Designing a nanobody against a VapC family toxin

The surface this nanobody covers is mostly helical, with charged and hydrophobic side chains lying close together. It belongs to a VapC family toxin of a type II toxin-antitoxin system from the Terrabacteria group.

Target sequence: MKIVLDTNVLSELMKPQGSQTVKSWVAAQPRENLFTTSINQAEILGGIAIMPEGKRSKALQELAQAMFTEDFAGQILVFDSDSANCFAQITSDRRKKGKPIA

Starting nanobody: EVQLVESGGGLVRAGGSLRLSCAASLRDPSIRIIAMGWFRQDPGKEREFVAAIKWRLGLTSYPDSVKGRFTISKDNARNAVYLQMNNLKPEDTAVYYCAVEILSSRRRGEYDYWGQGTQVTVSS

Here is the predicted structure of the unmutated complex.
């Protein structure tokens, strides 16, 4: 089952004190089923780019670059009309499953 | 391309602890590690997943049989992973294998290289 991770989930994964429930759930998924979008990538990288320069922002920049080029290699959906429709359907299915069951 | 060397196995009494180590030697410095993990196997049985850690994000996963007792951690500088095994039980007795997934265009989600294994024996 293909799963699209949005910016909020990606941000939780990058936080040392992020939700262990989210981290454990993502870690259990086959890597080939985990996708994100170029919009989510832009939001993550853009958010880091406006941070004050320092050890934290540099560490996050390195982490984000590695995450997108390695963990999501070939699994970043380019945003266009067709990708937007696919993204909405996958995201809706995940939220419905997560909300009623949680 | 990658050689894995496990260590830290041995004999321990039930309830005891052991710490396994696995170091990856990369022949080519351009090789990128995606994940490392531990598996275990009794003779004549299928390998059982024990723990995994995603290299960059540090995300960990465990089956229910070891969750809460085993902890995987990593040392990026040494390309090494560790398995802290607490509250060991006789059913944890097995040969433990280290495995690594590297970034590859031909396969995803599968471990590419395996170690020779280290014996863990838990006596009652």
């Amino acid at each position: 089952m293909k799963i699209v991770l949005d910016t909020n989930v990606l941000s939780e994964l990058m936080k040392p004190q992020g939700s262990q429930t989210v981290k454990s759930w993502v870690a259990a998924q086959p890597r080939e089923n985990l996708f994100t979008t170029s919009i989510n990538q832009a939001e993550i990288l853009g958010g880091i780019a406006i941070m004050p320069e320092g050890k934290r922002s540099k560490a996050l920049q390195e982490l984000a670059q590695a995450m997108f080029t390695e963990d999501f290699a070939g699994q970043i959906l380019v945003f266009d009309s067709d990708s937007a429709n696919c993204f909405a359907q996958i995201t809706s299915d995940r939220r419905k499953k997560g909300k009623p069951i949680a | 391309e990658v050689q894995l060397v496990e260590s830290g196995g041995g004999l321990v009494r039930a309830g005891g602890s052991l710490r396994l180590s696995c170091a990856a030697s990369l022949r080519d410095p351009s090789i990128r590690i995606i994940a490392m993990g531990w598996f275990r196997q009794d003779p004549g049985k299928e390998r059982e997943f024990v723990a995994a850690i995603k290299w960059r994000l540090g995300l960990t996963s465990y089956p229910d049989s070891v969750k809460g007792r085993f902890t995987i951690s990593k040392d990026n500088a040494r390309n090494a992973v560790y398995l802290q095994m607490n509250n060991l039980k006789p059913e944890d007795t097995a040969v433990y294998y280290c495995a690594v997934e590297i970034l590859s265009s031909r396969r995803r989600g599968e471990y590419d290289y395996w170690g020779q294994g280290t014996q863990v024996t838990v006596s009652s």

All structures and outcomes here are computed, not measured, and come from scoring predicted interfaces. Residues are numbered sequentially along each chain, without an antibody numbering scheme. Every swap is made in the nanobody, and each variant is compared with the parent sequence, the best design up to that point.

1. What happens when CDR3 takes Arg107 to Gly and Gly109 to Thr? The variant ranks far lower, and the parent sequence stays. Both original residues only graze the target's Arg31, with Gly109 also near its Glu32, yet no reliable complex is predicted afterward. Such faint contacts do not explain the drop.

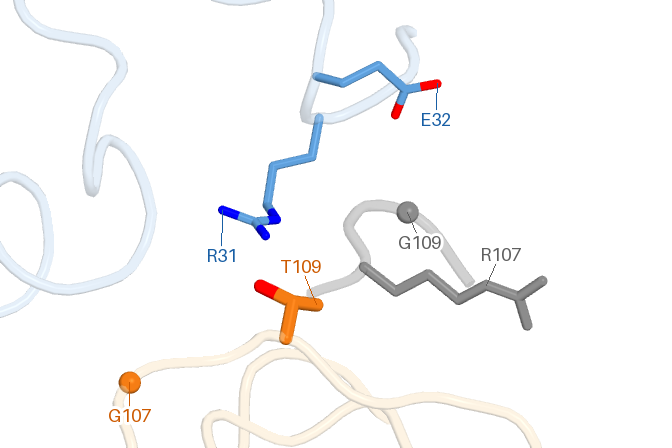
Arg107 to Gly and Gly109 to Thr, overlaid on the parent's pose near target Arg31 and Glu32, with old side chains gray, new ones orange and target residues blue. These views use one predicted model apiece and draw its polar contacts as dashes; some don't hold up in repeat predictions, and the text doesn't count them.

2. How does Leu59 to Asp fare in CDR2? It is far inferior by the score. Leucine rests against the target's Lys23 and Val26, while the aspartate variant finds no dependable placement. Despite the nearby lysine, this spot probably favors hydrocarbon packing over a negative charge.

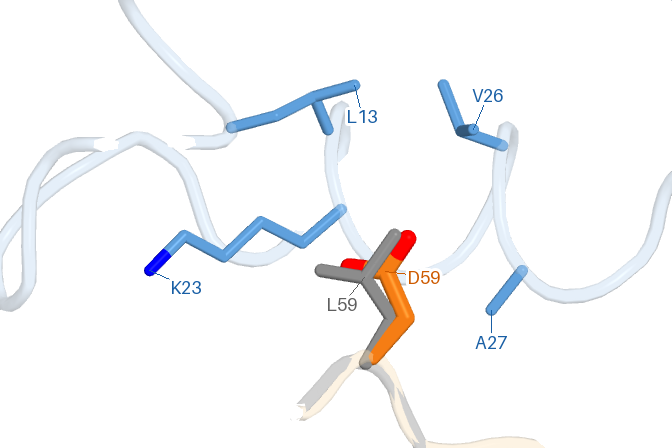
Leu59 to Asp, overlaid on the parent's pose by target Lys23 and Val26.

3. What about Arg32 to Tyr in CDR1, together with Leu59 to Pro? The pair ranks lower, and its position on the target is uncertain. Tyrosine cannot reproduce the arginine's salt bridge with the target's Glu70, and proline constrains the backbone where leucine packed. Either could be responsible.

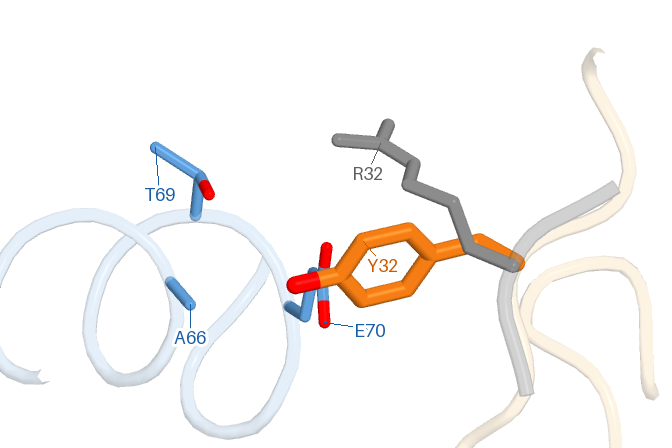
Arg32 to Tyr, overlaid on the parent's pose by target Ala66, Thr69 and Glu70.

4. What does Arg32 to Glu do alone? This variant also ranks lower, with no trustworthy pose. The swap puts a negative charge where a positive one paired with the target's Glu70, so attraction probably gives way to repulsion.

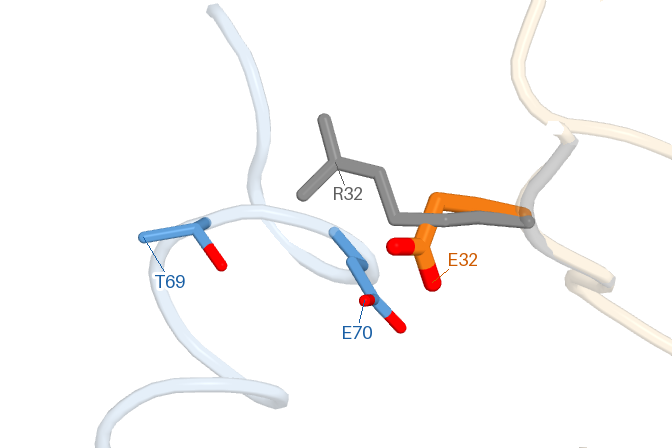
Arg32 to Glu, overlaid on the parent's pose by target Thr69 and Glu70.

5. Where does Lys54 to Leu in CDR2 leave the design? It ranks far higher and becomes the parent sequence. Lysine only brushes the target's Ala27 and Arg31, whereas leucine packs against Arg31, plausibly easing repulsion between positive charges. The binder's Arg108 also gains hydrogen bonds to the backbone of target Glu70 and Asp71, although binder Leu57 and Ser61 lose contact with target Leu63 and Ala27, respectively.

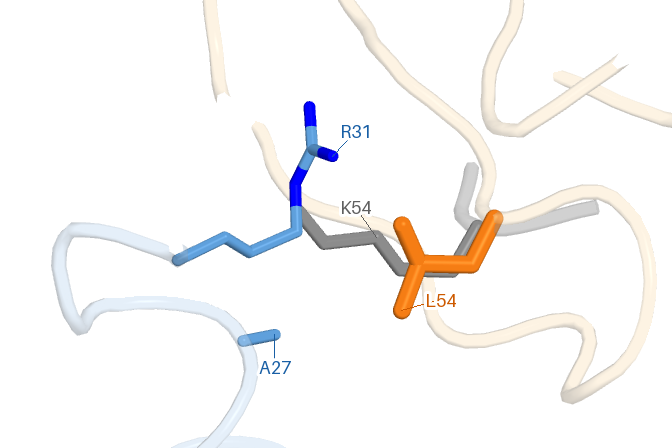
Lys54 to Leu beside target Ala27 and Arg31.

6. What follows from Arg108 to Asn in CDR3? The variant is far inferior by the score, and no convincing complex emerges. Arginine packs against the target's Glu32, Ala73 and Gln75, and hydrogen bonds to Gln75 and the backbone of Glu70, Asp71 and Ala73. Asparagine is probably too short to span this network.

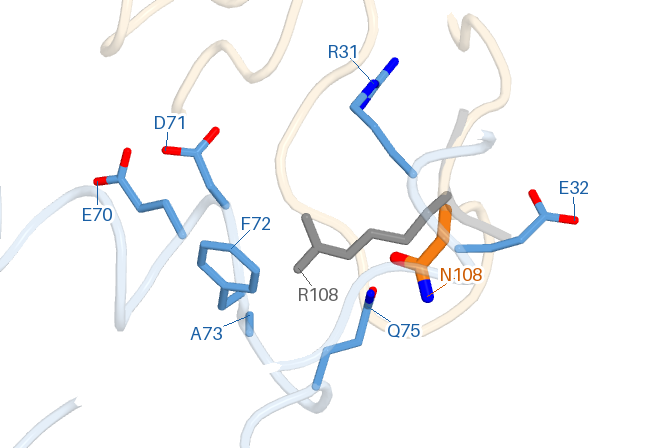
Arg108 to Asn, overlaid on the parent's pose by target Glu70, Asp71, Ala73 and Gln75.

7. How do Gly58 to Asn in CDR2 and Ile102 to Thr in CDR3 compare? Together they rank higher, and both are carried forward. Neither position touches the target steadily before or after, so the effect may come through loop shape. Binder Arg56, Ser61 and Arg108 gain packing on target Leu63, Ala27 and Asp71, respectively. Meanwhile, binder Leu57 leaves target Leu13, and Arg108 loses its packing on target Glu32 and its bond to the Asp71 backbone.

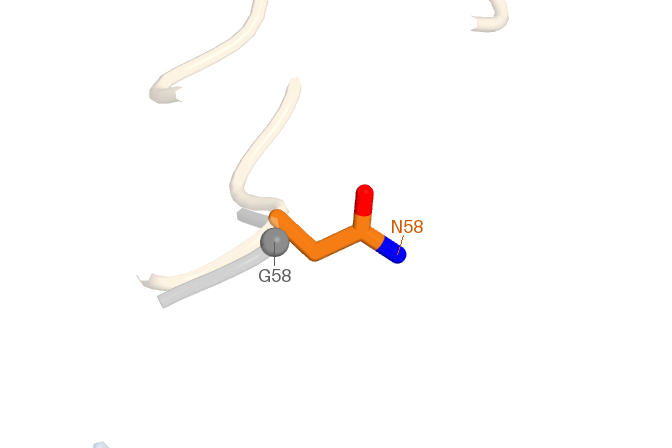
Gly58 to Asn, with no target residue close enough to be drawn.

8. What is the effect of Ala35 to Asp in CDR1? It ranks about level with the parent sequence, which is retained. A glancing contact with the target's Arg31 becomes a salt bridge, and binder Leu57 regains target Leu13. The cost of stripping water from the new charge may cancel these gains.

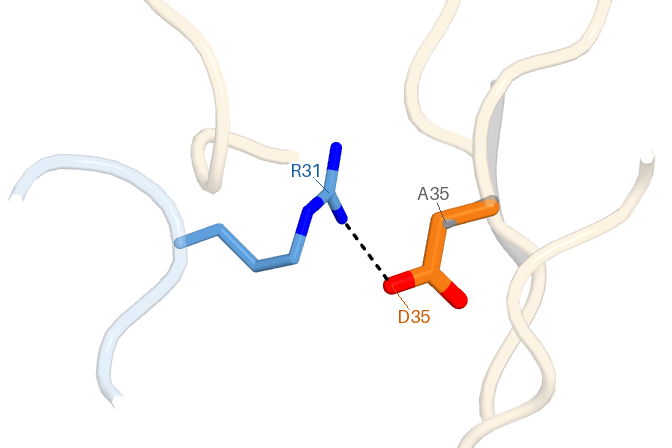
Ala35 to Asp beside target Arg31.

9. What if Thr60 to Leu in CDR2 accompanies Gly109 to Arg? The combination ranks lower. Position 60 still just skims the target's Ala27. The new arginine packs against target Glu32 and Gln75 and hydrogen bonds to Gln75 and the Ala73 backbone, but brings positive charge near target Arg31. The binder's Arg108 loses packing on Asp71 and Gln75, suggesting that the neighboring arginines compete.

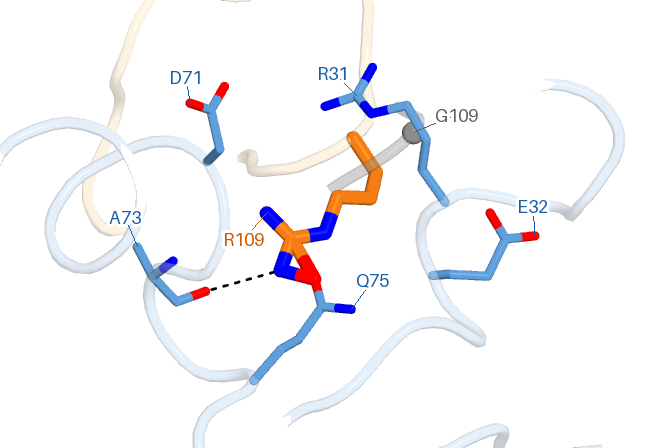
Gly109 to Arg among target Arg31, Glu32, Ala73 and Gln75.

10. How does the design respond to Arg56 to Lys and Leu57 to Phe in CDR2, plus Arg108 to Glu? It ranks far lower and has no settled pose. Arg56 had formed salt bridges with the target's Glu70 and Asp71, Leu57 lay against its Met67, and Arg108 against Asp71 and Gln75. Placing glutamate beside Asp71 seems unfavorable, but the swaps cannot be judged separately.

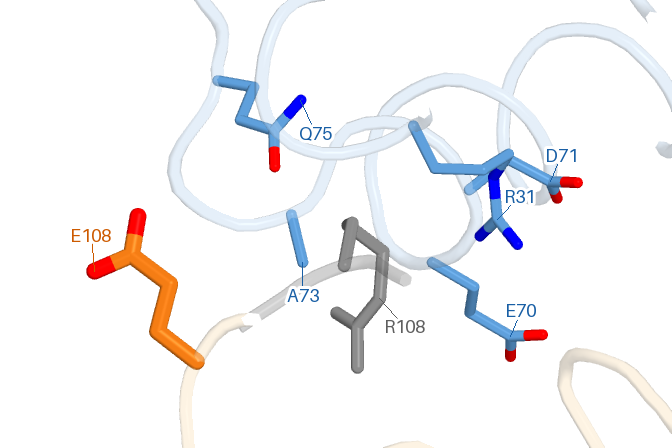
Arg108 to Glu, overlaid on the parent's pose by target Arg31, Asp71 and Gln75.

11. What comes of Glu101 to Gln with Leu103 to Val in CDR3? The result is far inferior by the score, with its placement unresolved. Glutamine lacks the charge for the salt bridge with the target's Arg31, and valine shortens a side chain that met target Glu70. The lost charge is a plausible cause, though it is not tested alone.

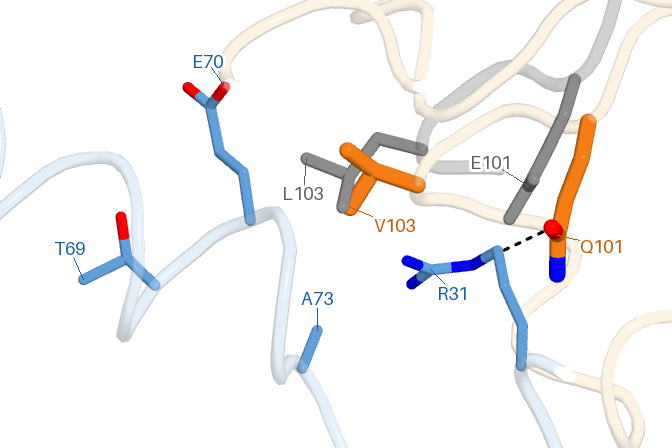
Glu101 to Gln and Leu103 to Val near target Arg31 and Glu70.

12. What about Ser30 to Arg in CDR1, Thr60 to Lys and Leu103 to Asn? This variant is superior by the score and takes over as the parent sequence. Position 30 still makes no lasting contact, position 60 stays at the fringe of target Ala27, and Asn103 only grazes the target Glu70 that leucine packed against. Binder Leu57 recovers target Leu13. Added positive charge might suit the acidic patch, but the contacts offer no clear explanation.

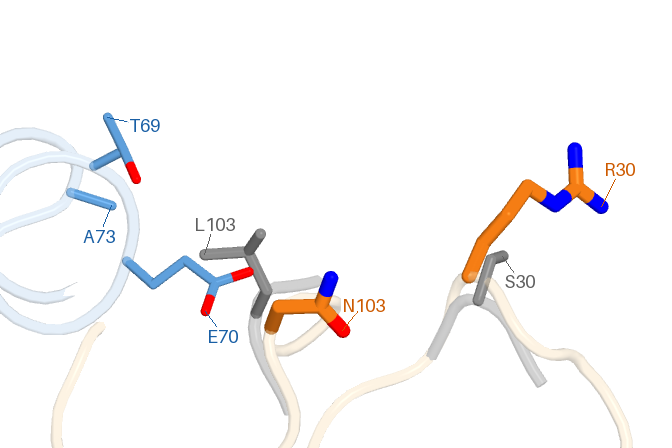
Leu103 to Asn and Ser30 to Arg, shown with target Thr69, Glu70 and Ala73.

13. How do Arg56 to Val, Arg108 to Leu and Gly109 to Ala perform together? They rank far lower, leaving no credible docked structure. Hydrocarbon side chains cannot replace Arg56's salt bridges with target Glu70 and Asp71, or Arg108's hydrogen bond to the Glu70 backbone. Those losses probably matter, though alanine may also restrict the loop.

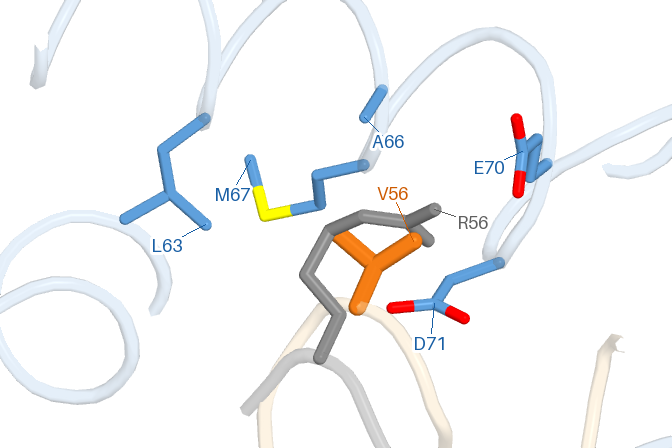
Arg56 to Val beside target Leu63, Ala66, Met67, Glu70 and Asp71.

14. What does pairing Leu54 to Gln with Arg108 to Trp do? The variant is far inferior by the score. Glutamine still lies against the target's Arg31, and tryptophan spreads over target Arg31, Glu32, Asp71, Phe72, Ala73 and Gln75, but the hydrogen bond to the Glu70 backbone is gone. Broader packing apparently cannot make up for losing the arginine, the leucine or both.

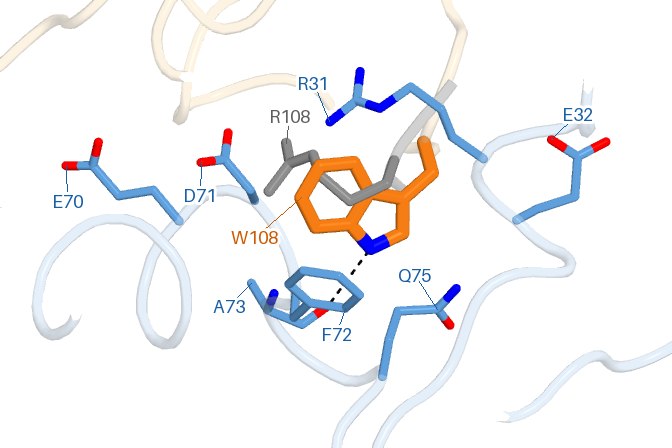
Arg108 to Trp among target Arg31, Glu32, Asp71, Phe72, Ala73 and Gln75.

15. Where does Arg32 to Trp with Asn103 to Gln land? It ranks lower than the parent sequence. Tryptophan merely brushes the target's Glu70, glutamine makes no consistent contact, and binder Arg56 loses its packing on target Met67. The missing salt bridge to Glu70 is a likely contributor, in keeping with the earlier swaps at position 32.

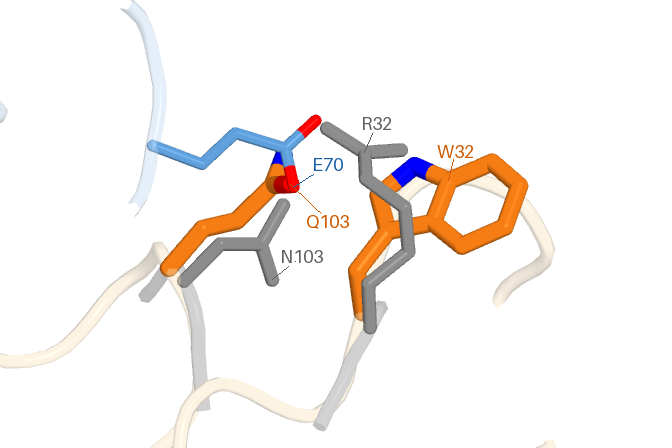
Arg32 to Trp and Asn103 to Gln near target Glu70.

16. What happens with Arg32 to Lys and Leu57 to Gly? The pair ranks far lower, and the prediction cannot place it with confidence. Lysine keeps a positive charge for the target's Glu70, but glycine removes the side chain that covered target Leu13 and Met67. That hydrophobic loss may dominate, although lysine could also be a poor stand-in for arginine.

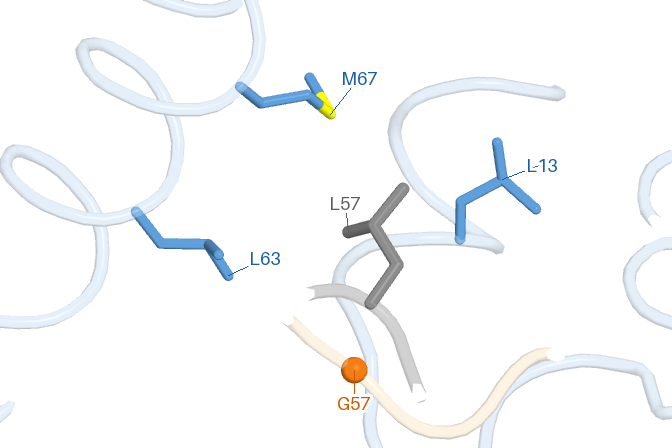
Leu57 to Gly, overlaid on the parent's pose by target Leu13, Leu63 and Met67.

17. How does a variant with Leu54 to Gln, Ser61 to Leu in CDR2 and Arg108 to Leu fare? It is far inferior by the score and lacks a reliable pose. The swaps put a polar group against the target's Arg31, add bulk at its Ala27 and remove the hydrogen bond to its Glu70 backbone. Their individual effects are unknown.

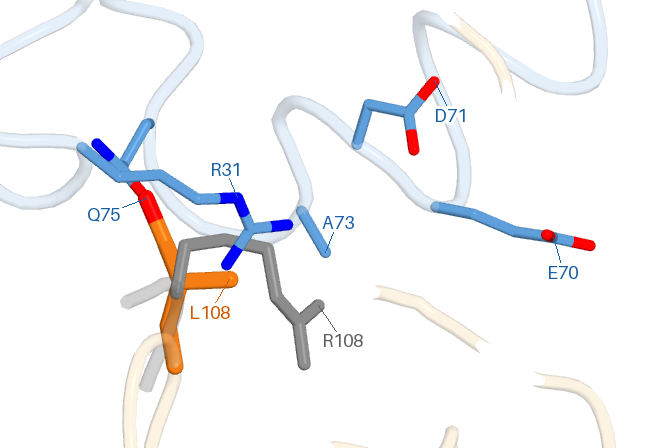
Arg108 to Leu near target Arg31, Glu70, Asp71 and Gln75.

The best design overall is variant 12, which combines Ser30 to Arg, Lys54 to Leu, Gly58 to Asn, Thr60 to Lys, Ile102 to Thr and Leu103 to Asn. It ranks far higher than the start, and its interface is predicted with confidence.

Final nanobody: EVQLVESGGGLVRAGGSLRLSCAASLRDPRIRIIAMGWFRQDPGKEREFVAAILWRLNLKSYPDSVKGRFTISKDNARNAVYLQMNNLKPEDTAVYYCAVETNSSRRRGEYDYWGQGTQVTVSS

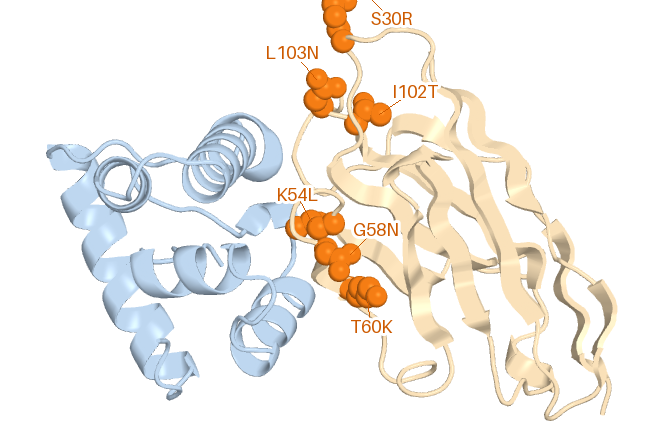
The whole final complex, with the target pale blue, the binder pale orange and side chains that differ from the start as orange spheres.

The predictions favor a binder that meets the target's Glu70 and Asp71 with arginines: at positions 32 and 56 for salt bridges, and at 108 for hydrogen bonding to the backbone. Every variant replacing one of these ranks lower, though only 32 and 108 are tested alone. At the target's Arg31, they favor leucine at binder position 54 and, less certainly, glutamate at 101. Binder Leu57 and Leu59 supply hydrophobic packing across target Leu13, Lys23 and Met67, while Ile34 rests on target Glu70 and the small Ser61 on target Ala27.

The predictions argue against negative charge at binder positions 32 and 59, and against lysine at 54 beside the target's Arg31. They also caution against choosing a swap for its new contacts alone, since neither an extra salt bridge at 35 nor larger side chains at 108 and 109 yield a higher-ranking variant.